# Fitting an antibody to the helices of a putative quinol monooxygenase

A glutamate sat at the heart of this site, on a helical stretch of the target where loops from both antibody chains converged. The target was a putative quinol monooxygenase from Phyllobacteriaceae, and the binder was an antibody Fv, made of heavy and light variable domains.

Target sequence: MTSTVGWFIQAEIRSGKLDALKDLISEMCARSRDNEPGTIAYEWLISADGTTGHLHERYADSDAALTHLASFGENFAERFMPLVGALNMSVYGSPSEALSRELADMEPVYFEKVDGFAR

Starting antibody: VH: QVQLQQSGPGLVKPSQTLSLTCGISGDSITEPLVFWNWLRQSPSRGLEWLGRTLPSSGVANDYAVSMKSRITINPDTSRNQFSLQLNSVTPEDTAVYYCARLDIGFFGVPKPRMDVWGRGTLVTVSS VL: QSVLTQPPSASGTPGQRVTISCSGSSSNIGSFSVNWYQQVPGKPPKLLIYYSDKRPSGVSDRFSGSKSGTSASLAISGLQSEDEADYYCEALDKSLDARVFGGGTKLTVL

Predicted structure:
């Protein structure tokens, strides 16, 4: 039974906030890279016109995802939320009940894994 | 209702180790996204955060920089408690020590921060 | 010295409105929300305000919080004798990688 989980978030970037968001992204990436071995992928992408952000995340299991959420909530959420408008979330894999409970307020769309690989 | 029960000796000699325990009722020490903290309060320095543990896998304890060389926080999941050890104490470590629960919020719904505290334990460091 | 600066005392008469300030820097209040605690002598701190302006269940709406720039304020309206206590502000500090507190404000109700 696979335990990996991941998600995609699309974020509207508020007018005039792109540079601040890029600075915060650098800080978030560094903290996760240095402290979260169970965060397998953490990739931020910005549209050419600077109005939309995409975030792709993958975790070794639901506990690794919860570890990341704790760090994000403790260190970044209050600086992040004023920089963005609408957020939309798609969740991949088989999240645990505890993880699903923490994600529920985002009203994500859930997708089960059919097949695939990553190196 | 979550409650925290502190225990430990109130007198410690200089250069020895201060050791306190915080028992948890009404919640599990392994609750995801809940940090378990130690703090202290003295007339000269006021309230100080000392550190916290999240006993879920993959998260290291975090300690105040000034305390890192002397402090250890140990969760004990089988007894649903967590402890504080502070080595090489001096009279400057005399304080009321508190444990506290911190529930971390995620997107959209902020949660109360440190809303549950132990009653406090006065620890005096004296010869 | 406390990382966050509060006046050491404040006072008011019953029914008045009192504000307590909390001054910080870009590494703490400028970056993170502010929490406020009430402490009656002999008791642990009690959370009054979190995320700068939100009240936990059971806390009177006479208490309110706000934040602007690197400063925060706790306001107590309709002052009552049981509001006499010490009040502390708190925030995360990204330079110290720690939660930091103000020195406290002793509120006297005259």

All structures and binding effects here were predictions from modelled interfaces, not measurements. Numbering runs sequentially along each chain, with no antibody scheme applied. Antibody residues are labelled heavy or light, and the rest belong to the target.

That central glutamate was Glu74, which began in a salt bridge with heavy Arg52. Nearby, heavy Phe106 and heavy Phe107 covered a hydrophobic patch around Phe72, while the light chain faced Glu78 and Arg79. Each variant was built on the incumbent, the best design so far, and compared with it.

## 1. Light Leu92

Glycine in place of light Leu92, in CDR-L3, left predicted affinity essentially unchanged. The leucine had rested against Glu74, whereas glycine made no lasting contact. That packing apparently contributed little in this design, but removing it gained nothing, and the leucine stayed.

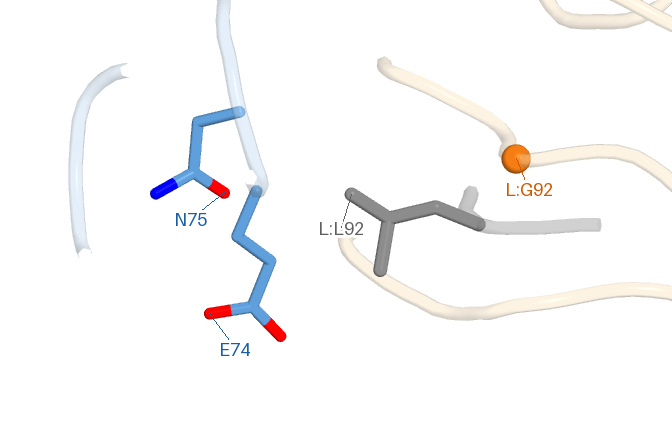
Glycine in place of light Leu92 near target Glu74 and Asn75, with the old side chain in gray, the new in orange and target residues in blue. Each close-up shows one of several predicted models, with close polar atoms joined by dashes; the text goes by what most predictions agree on, which may be fewer bonds.

## 2. Heavy Phe35 and light Ser31

With lysine in place of heavy Phe35 and arginine in place of light Ser31, the antibody was less likely to bind, by the model. The phenylalanine had lain against Ala70 and Glu74, and the serine against Arg79. The variant could not be placed reliably. Losing an aromatic face or bringing two arginines together could each have hurt, and neither mutation was kept.

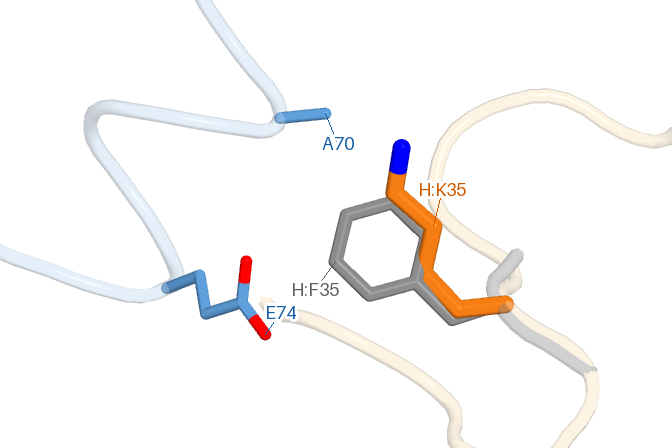
Lysine in place of heavy Phe35 near target Ala70 and Glu74, with the variant laid onto the earlier design's pose.

## 3. Heavy Leu33 and light Ser33

Tryptophan in place of heavy Leu33, together with isoleucine in place of light Ser33, was expected to reduce affinity. The CDR-H1 leucine had nestled among Leu69, Ala70 and Glu102, while the CDR-L1 serine hydrogen-bonded to Glu78. No dependable binding geometry emerged. Tryptophan may have been too large, though the pairing left the cause open.

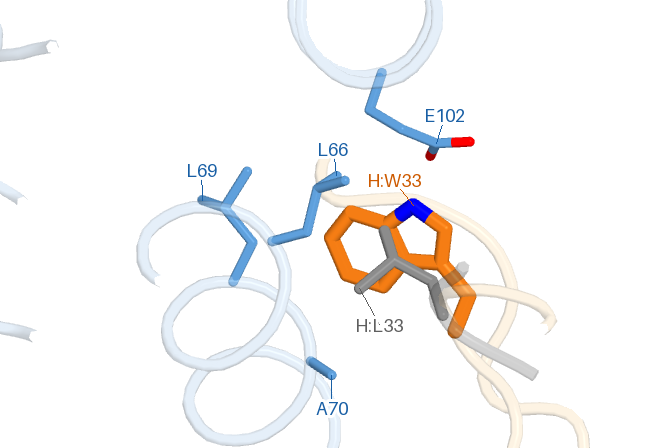
Tryptophan in place of heavy Leu33, with target Leu66, Leu69, Ala70 and Glu102.

## 4. Heavy Leu33 and light Ser33 again

Predicted affinity decreased with phenylalanine in place of heavy Leu33 and aspartate in place of light Ser33. Again the bound arrangement was uncertain. A ring might have crowded the leucine's space by Leu69 and Ala70, or aspartate might have repelled Glu78, the serine's former partner. The incumbent stood.

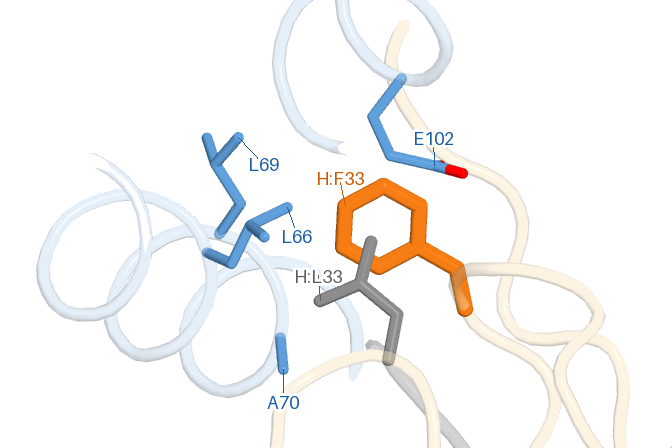
Phenylalanine in place of heavy Leu33, with target Leu66, Leu69, Ala70 and Glu102.

## 5. Heavy Leu33 alone

Tyrosine in place of heavy Leu33 was predicted to diminish binding, and also left the model unsure where the antibody sat. This time no second mutation could share the blame. All three aromatic variants fitted the inference that the space beside Leu69 and Ala70 suited a branched aliphatic side chain better than a ring.

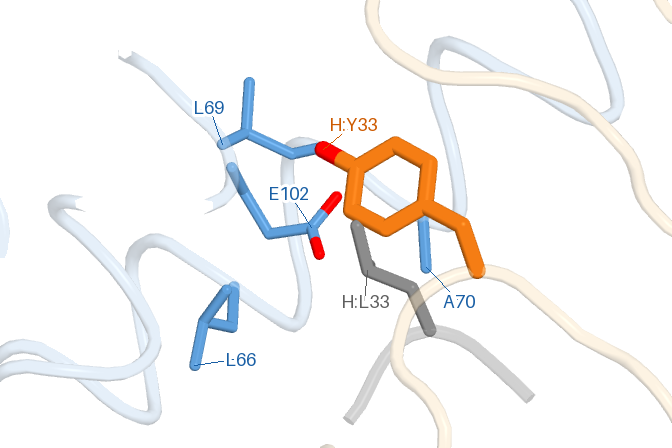
Tyrosine in place of heavy Leu33, with target Leu66, Leu69, Ala70 and Glu102.

## 6. Light Arg99

Glutamine in place of light Arg99 made binding less likely, by the model. This CDR-L3 arginine had only grazed Glu74, yet without it no convincing complex formed. So faint a contact hardly explained the result, although a positive charge near the glutamate may have helped at a distance. The arginine stayed.

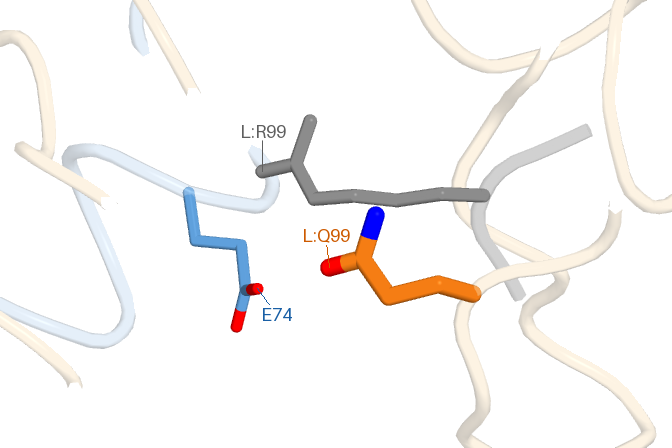
Glutamine in place of light Arg99, near target Glu74.

## 7. Light Phe32

Glutamate in place of light Phe32 was expected to reduce affinity. The ring had leaned on Asn75 and Arg79, and the variant had no trustworthy pose. Although glutamate could in principle pair with Arg79, it would also lie near Glu74 and Glu78, so repulsion was a plausible cause. The mutation was dropped.

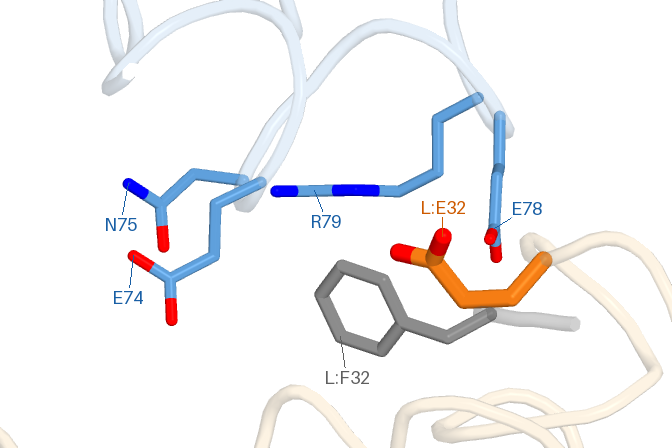
Glutamate in place of light Phe32, with target Glu74, Asn75, Glu78 and Arg79.

## 8. Heavy Phe35

With tyrosine in place of heavy Phe35, predicted affinity increased greatly. The ring still met Ala70 but no longer packed against Glu74. Instead, heavy Pro112 and light Arg99 closed in on that glutamate, and light Leu92 reached Asn75. No hydrogen bond from the new hydroxyl accounted for the gain, which may have come from the neighbouring loops settling more snugly. This variant became the incumbent.

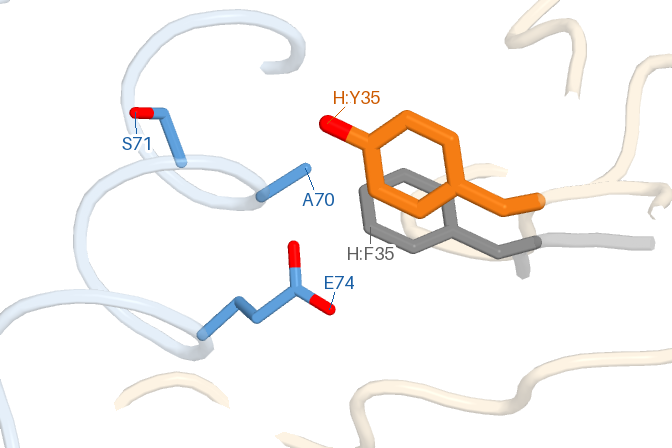
Tyrosine in place of heavy Phe35, with target Ala70, Ser71 and Glu74.

## 9. Heavy Val109 and heavy Pro112

Two CDR-H3 mutations, lysine in place of heavy Val109 and asparagine in place of heavy Pro112, were predicted to boost binding. The valine had made no consistent contact, but lysine formed a salt bridge with Asp105. Asparagine kept the proline's packing against Glu74 and added a hydrogen bond to the backbone of Gly73, which proline had no donor to make.

Heavy Phe107 also settled against Met81 and Leu87, while heavy Pro110 left Gly73 and Ala77, and light Phe32 left Arg79. Either new polar contact might have driven the gain. Both mutations were carried forward.

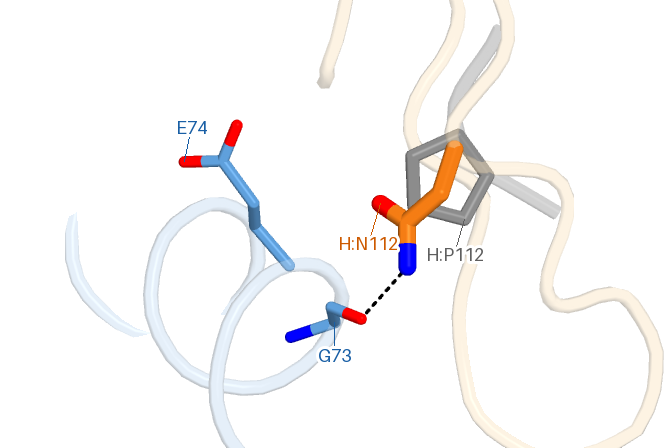
Asparagine in place of heavy Pro112, with target Gly73 and Glu74.

## 10. Light Lys94

Tyrosine in place of light Lys94 caused a large decrease in predicted affinity. In the incumbent, this CDR-L3 lysine formed a salt bridge with Glu27 while sitting close to the like-charged Arg79. Tyrosine engaged neither. The bridge apparently outweighed any repulsion, and a new contact between heavy Phe107 and Ile9 did not compensate. Lysine stayed.

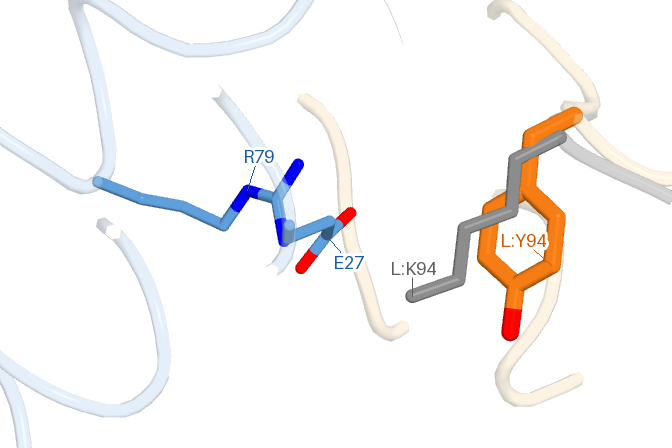
Tyrosine in place of light Lys94, with target Glu27 and Arg79.

## 11. Light Tyr51

The antibody was less likely to bind, by the model, with aspartate in place of light Tyr51. The CDR-L2 tyrosine had packed against Glu78 and hydrogen-bonded to its backbone. Aspartate, shorter and charged like the glutamate, did neither, and heavy Phe106 also slipped off Leu103. Losing the tyrosine's hold probably mattered, and the incumbent remained.

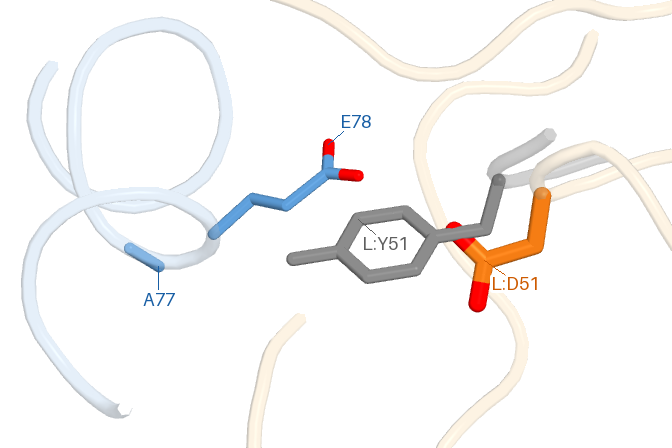
Aspartate in place of light Tyr51, with target Ala77 and Glu78.

## 12. Heavy Ser56 and light Phe32

Threonine in place of heavy Ser56, combined with asparagine in place of light Phe32, was expected to enhance affinity. The CDR-H2 serine had brushed Asp63, and threonine brushed Thr67 as well. Asparagine traded the ring's packing on Asn75 for glancing contacts with Glu74, Asn75 and Glu78, and light Ser33 lost its side-chain hydrogen bond to Glu78.

These contacts did not explain the gain or show which mutation supplied it. The ring was evidently dispensable, however, consistent with charge having been the problem in variant 7. Both mutations entered the incumbent.

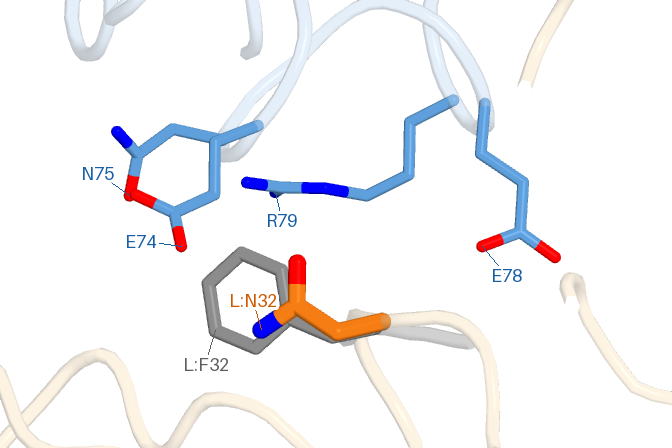
Asparagine in place of light Phe32, with target Glu74, Asn75, Glu78 and Arg79.

## 13. Heavy Ala60 and light Lys94

Valine in place of heavy Ala60 and tyrosine in place of light Lys94 were together predicted to diminish binding. Valine just reached Thr67, where alanine had made no regular contact. Tyrosine now lay against Arg79, but the Glu27 salt bridge was again gone, as was one between light Lys67 and Glu78. Heavy Asn112 gained a hydrogen bond to Glu78. Given variant 10, losing light Lys94 was the likelier cause, and neither mutation was kept.

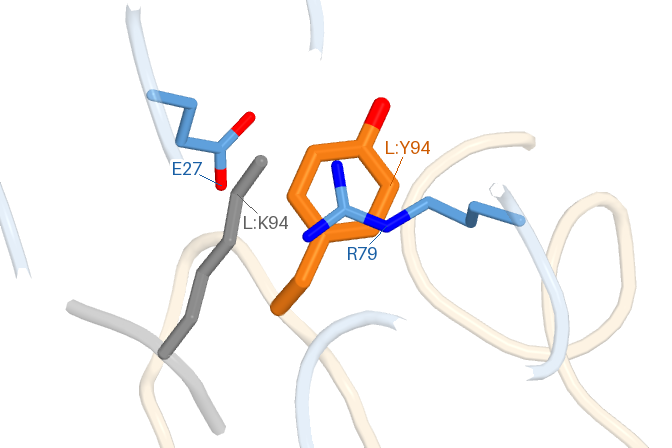
Tyrosine in place of light Lys94, with target Glu27 and Arg79.

## 14. Light Ser33

Predicted affinity increased with valine in place of light Ser33. The serine had been bonding to Glu78 only through its backbone, and valine exchanged that bond for packing against the same residue. Light Tyr51 regained its hydrogen bond to the Glu78 backbone, and heavy Asn112 shifted its own from the backbone of Gly73 to that of Glu74.

Glutamate has a nonpolar stem beneath its charged tip, which may have suited valine. The result also cautioned against blaming the similar isoleucine in variant 3. Valine joined the incumbent.

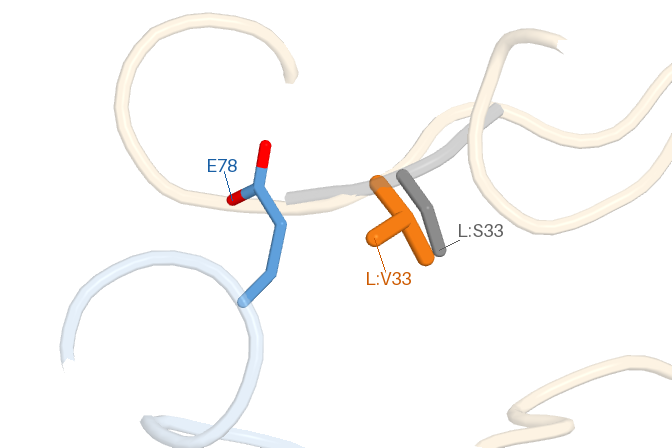
Valine in place of light Ser33, beside target Glu78.

## 15. Heavy Ser57 and light Tyr51

Histidine in place of heavy Ser57, with glycine in place of light Tyr51, was expected to reduce affinity sharply. Histidine met Asp63 rather than the serine's partner, Thr67, and heavy Val59 came away from Pro37. Glycine surrendered the tyrosine's packing and hydrogen bond at Glu78, which also lost its salt bridge to light Lys67. Variant 11 made the missing tyrosine a suspect, but histidine could have contributed. Both mutations were discarded.

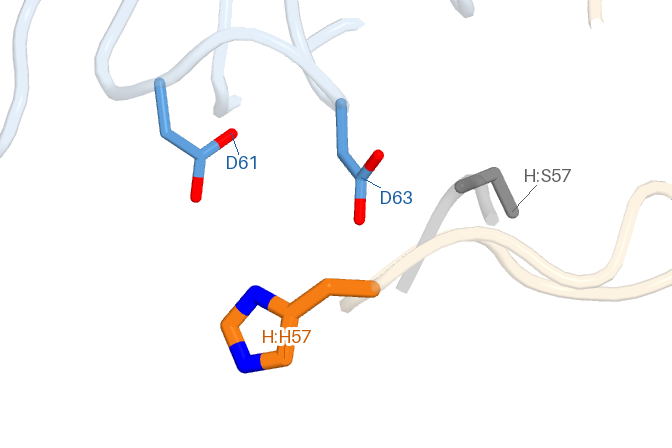
Histidine in place of heavy Ser57 near target Asp61 and Asp63, with the old binder laid onto the new pose.

## 16. Heavy Thr56

With aspartate in place of heavy Thr56, the antibody was far less likely to bind, by the model. Threonine had by now been packing against Asp63, but aspartate scarcely reached it, and heavy Val59 lost Pro37. Repulsion between the two carboxylates may have displaced CDR-H2. Gains elsewhere, including heavy Phe107 against Phe80, did not make up for it, and threonine stayed.

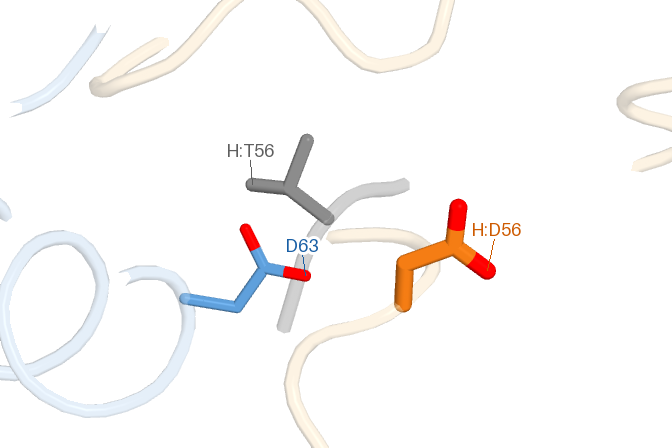
Aspartate in place of heavy Thr56, near target Asp63.

## The final design

The best design was variant 14, which carried heavy Tyr35, Thr56, Lys109 and Asn112, and light Asn32 and Val33. Its interface was modelled with confidence, and it was far more likely to bind than the starting antibody, by the model.

Final antibody: VH: QVQLQQSGPGLVKPSQTLSLTCGISGDSITEPLVYWNWLRQSPSRGLEWLGRTLPTSGVANDYAVSMKSRITINPDTSRNQFSLQLNSVTPEDTAVYYCARLDIGFFGKPKNRMDVWGRGTLVTVSS VL: QSVLTQPPSASGTPGQRVTISCSGSSSNIGSNVVNWYQQVPGKPPKLLIYYSDKRPSGVSDRFSGSKSGTSASLAISGLQSEDEADYYCEALDKSLDARVFGGGTKLTVL

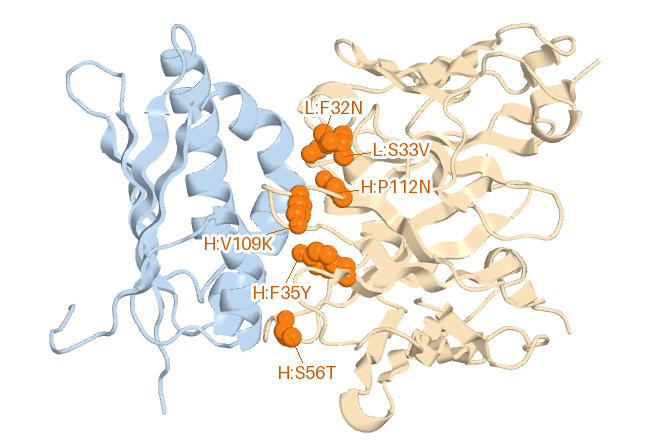
The whole final complex, with the target in pale blue, the antibody in pale orange and side chains that differ from the start as orange spheres.

## What this target wanted

The predictions favored close packing along the central helical stretch, with leucine at heavy 33 and tyrosine at heavy 35 against Ala70. Heavy Phe106 and heavy Phe107 covered the hydrophobic patch of Leu69, Phe72, Met81, Leu87 and Met106, though neither was ever varied.

Acidic target residues were met by positive partners: Glu74 by heavy Arg52 and light Arg99, Glu27 by light Lys94, Glu78 by light Lys67, and Asp105 by heavy Lys109. Of these, the light 94 and light 99 charges were tested alone, and the model preferred keeping both. It also favored tyrosine at light 51 and valine at light 33 against Glu78. Neutral polar side chains fitted at heavy 56, heavy 112 and light 32, although each arrived alongside another mutation.

The predictions argued against aromatic rings at heavy 33 and against giving up light Tyr51. Most consistently, they disfavored acidic side chains facing Asp63, Glu74 or Glu78: every variant that introduced an aspartate or glutamate had lower predicted affinity.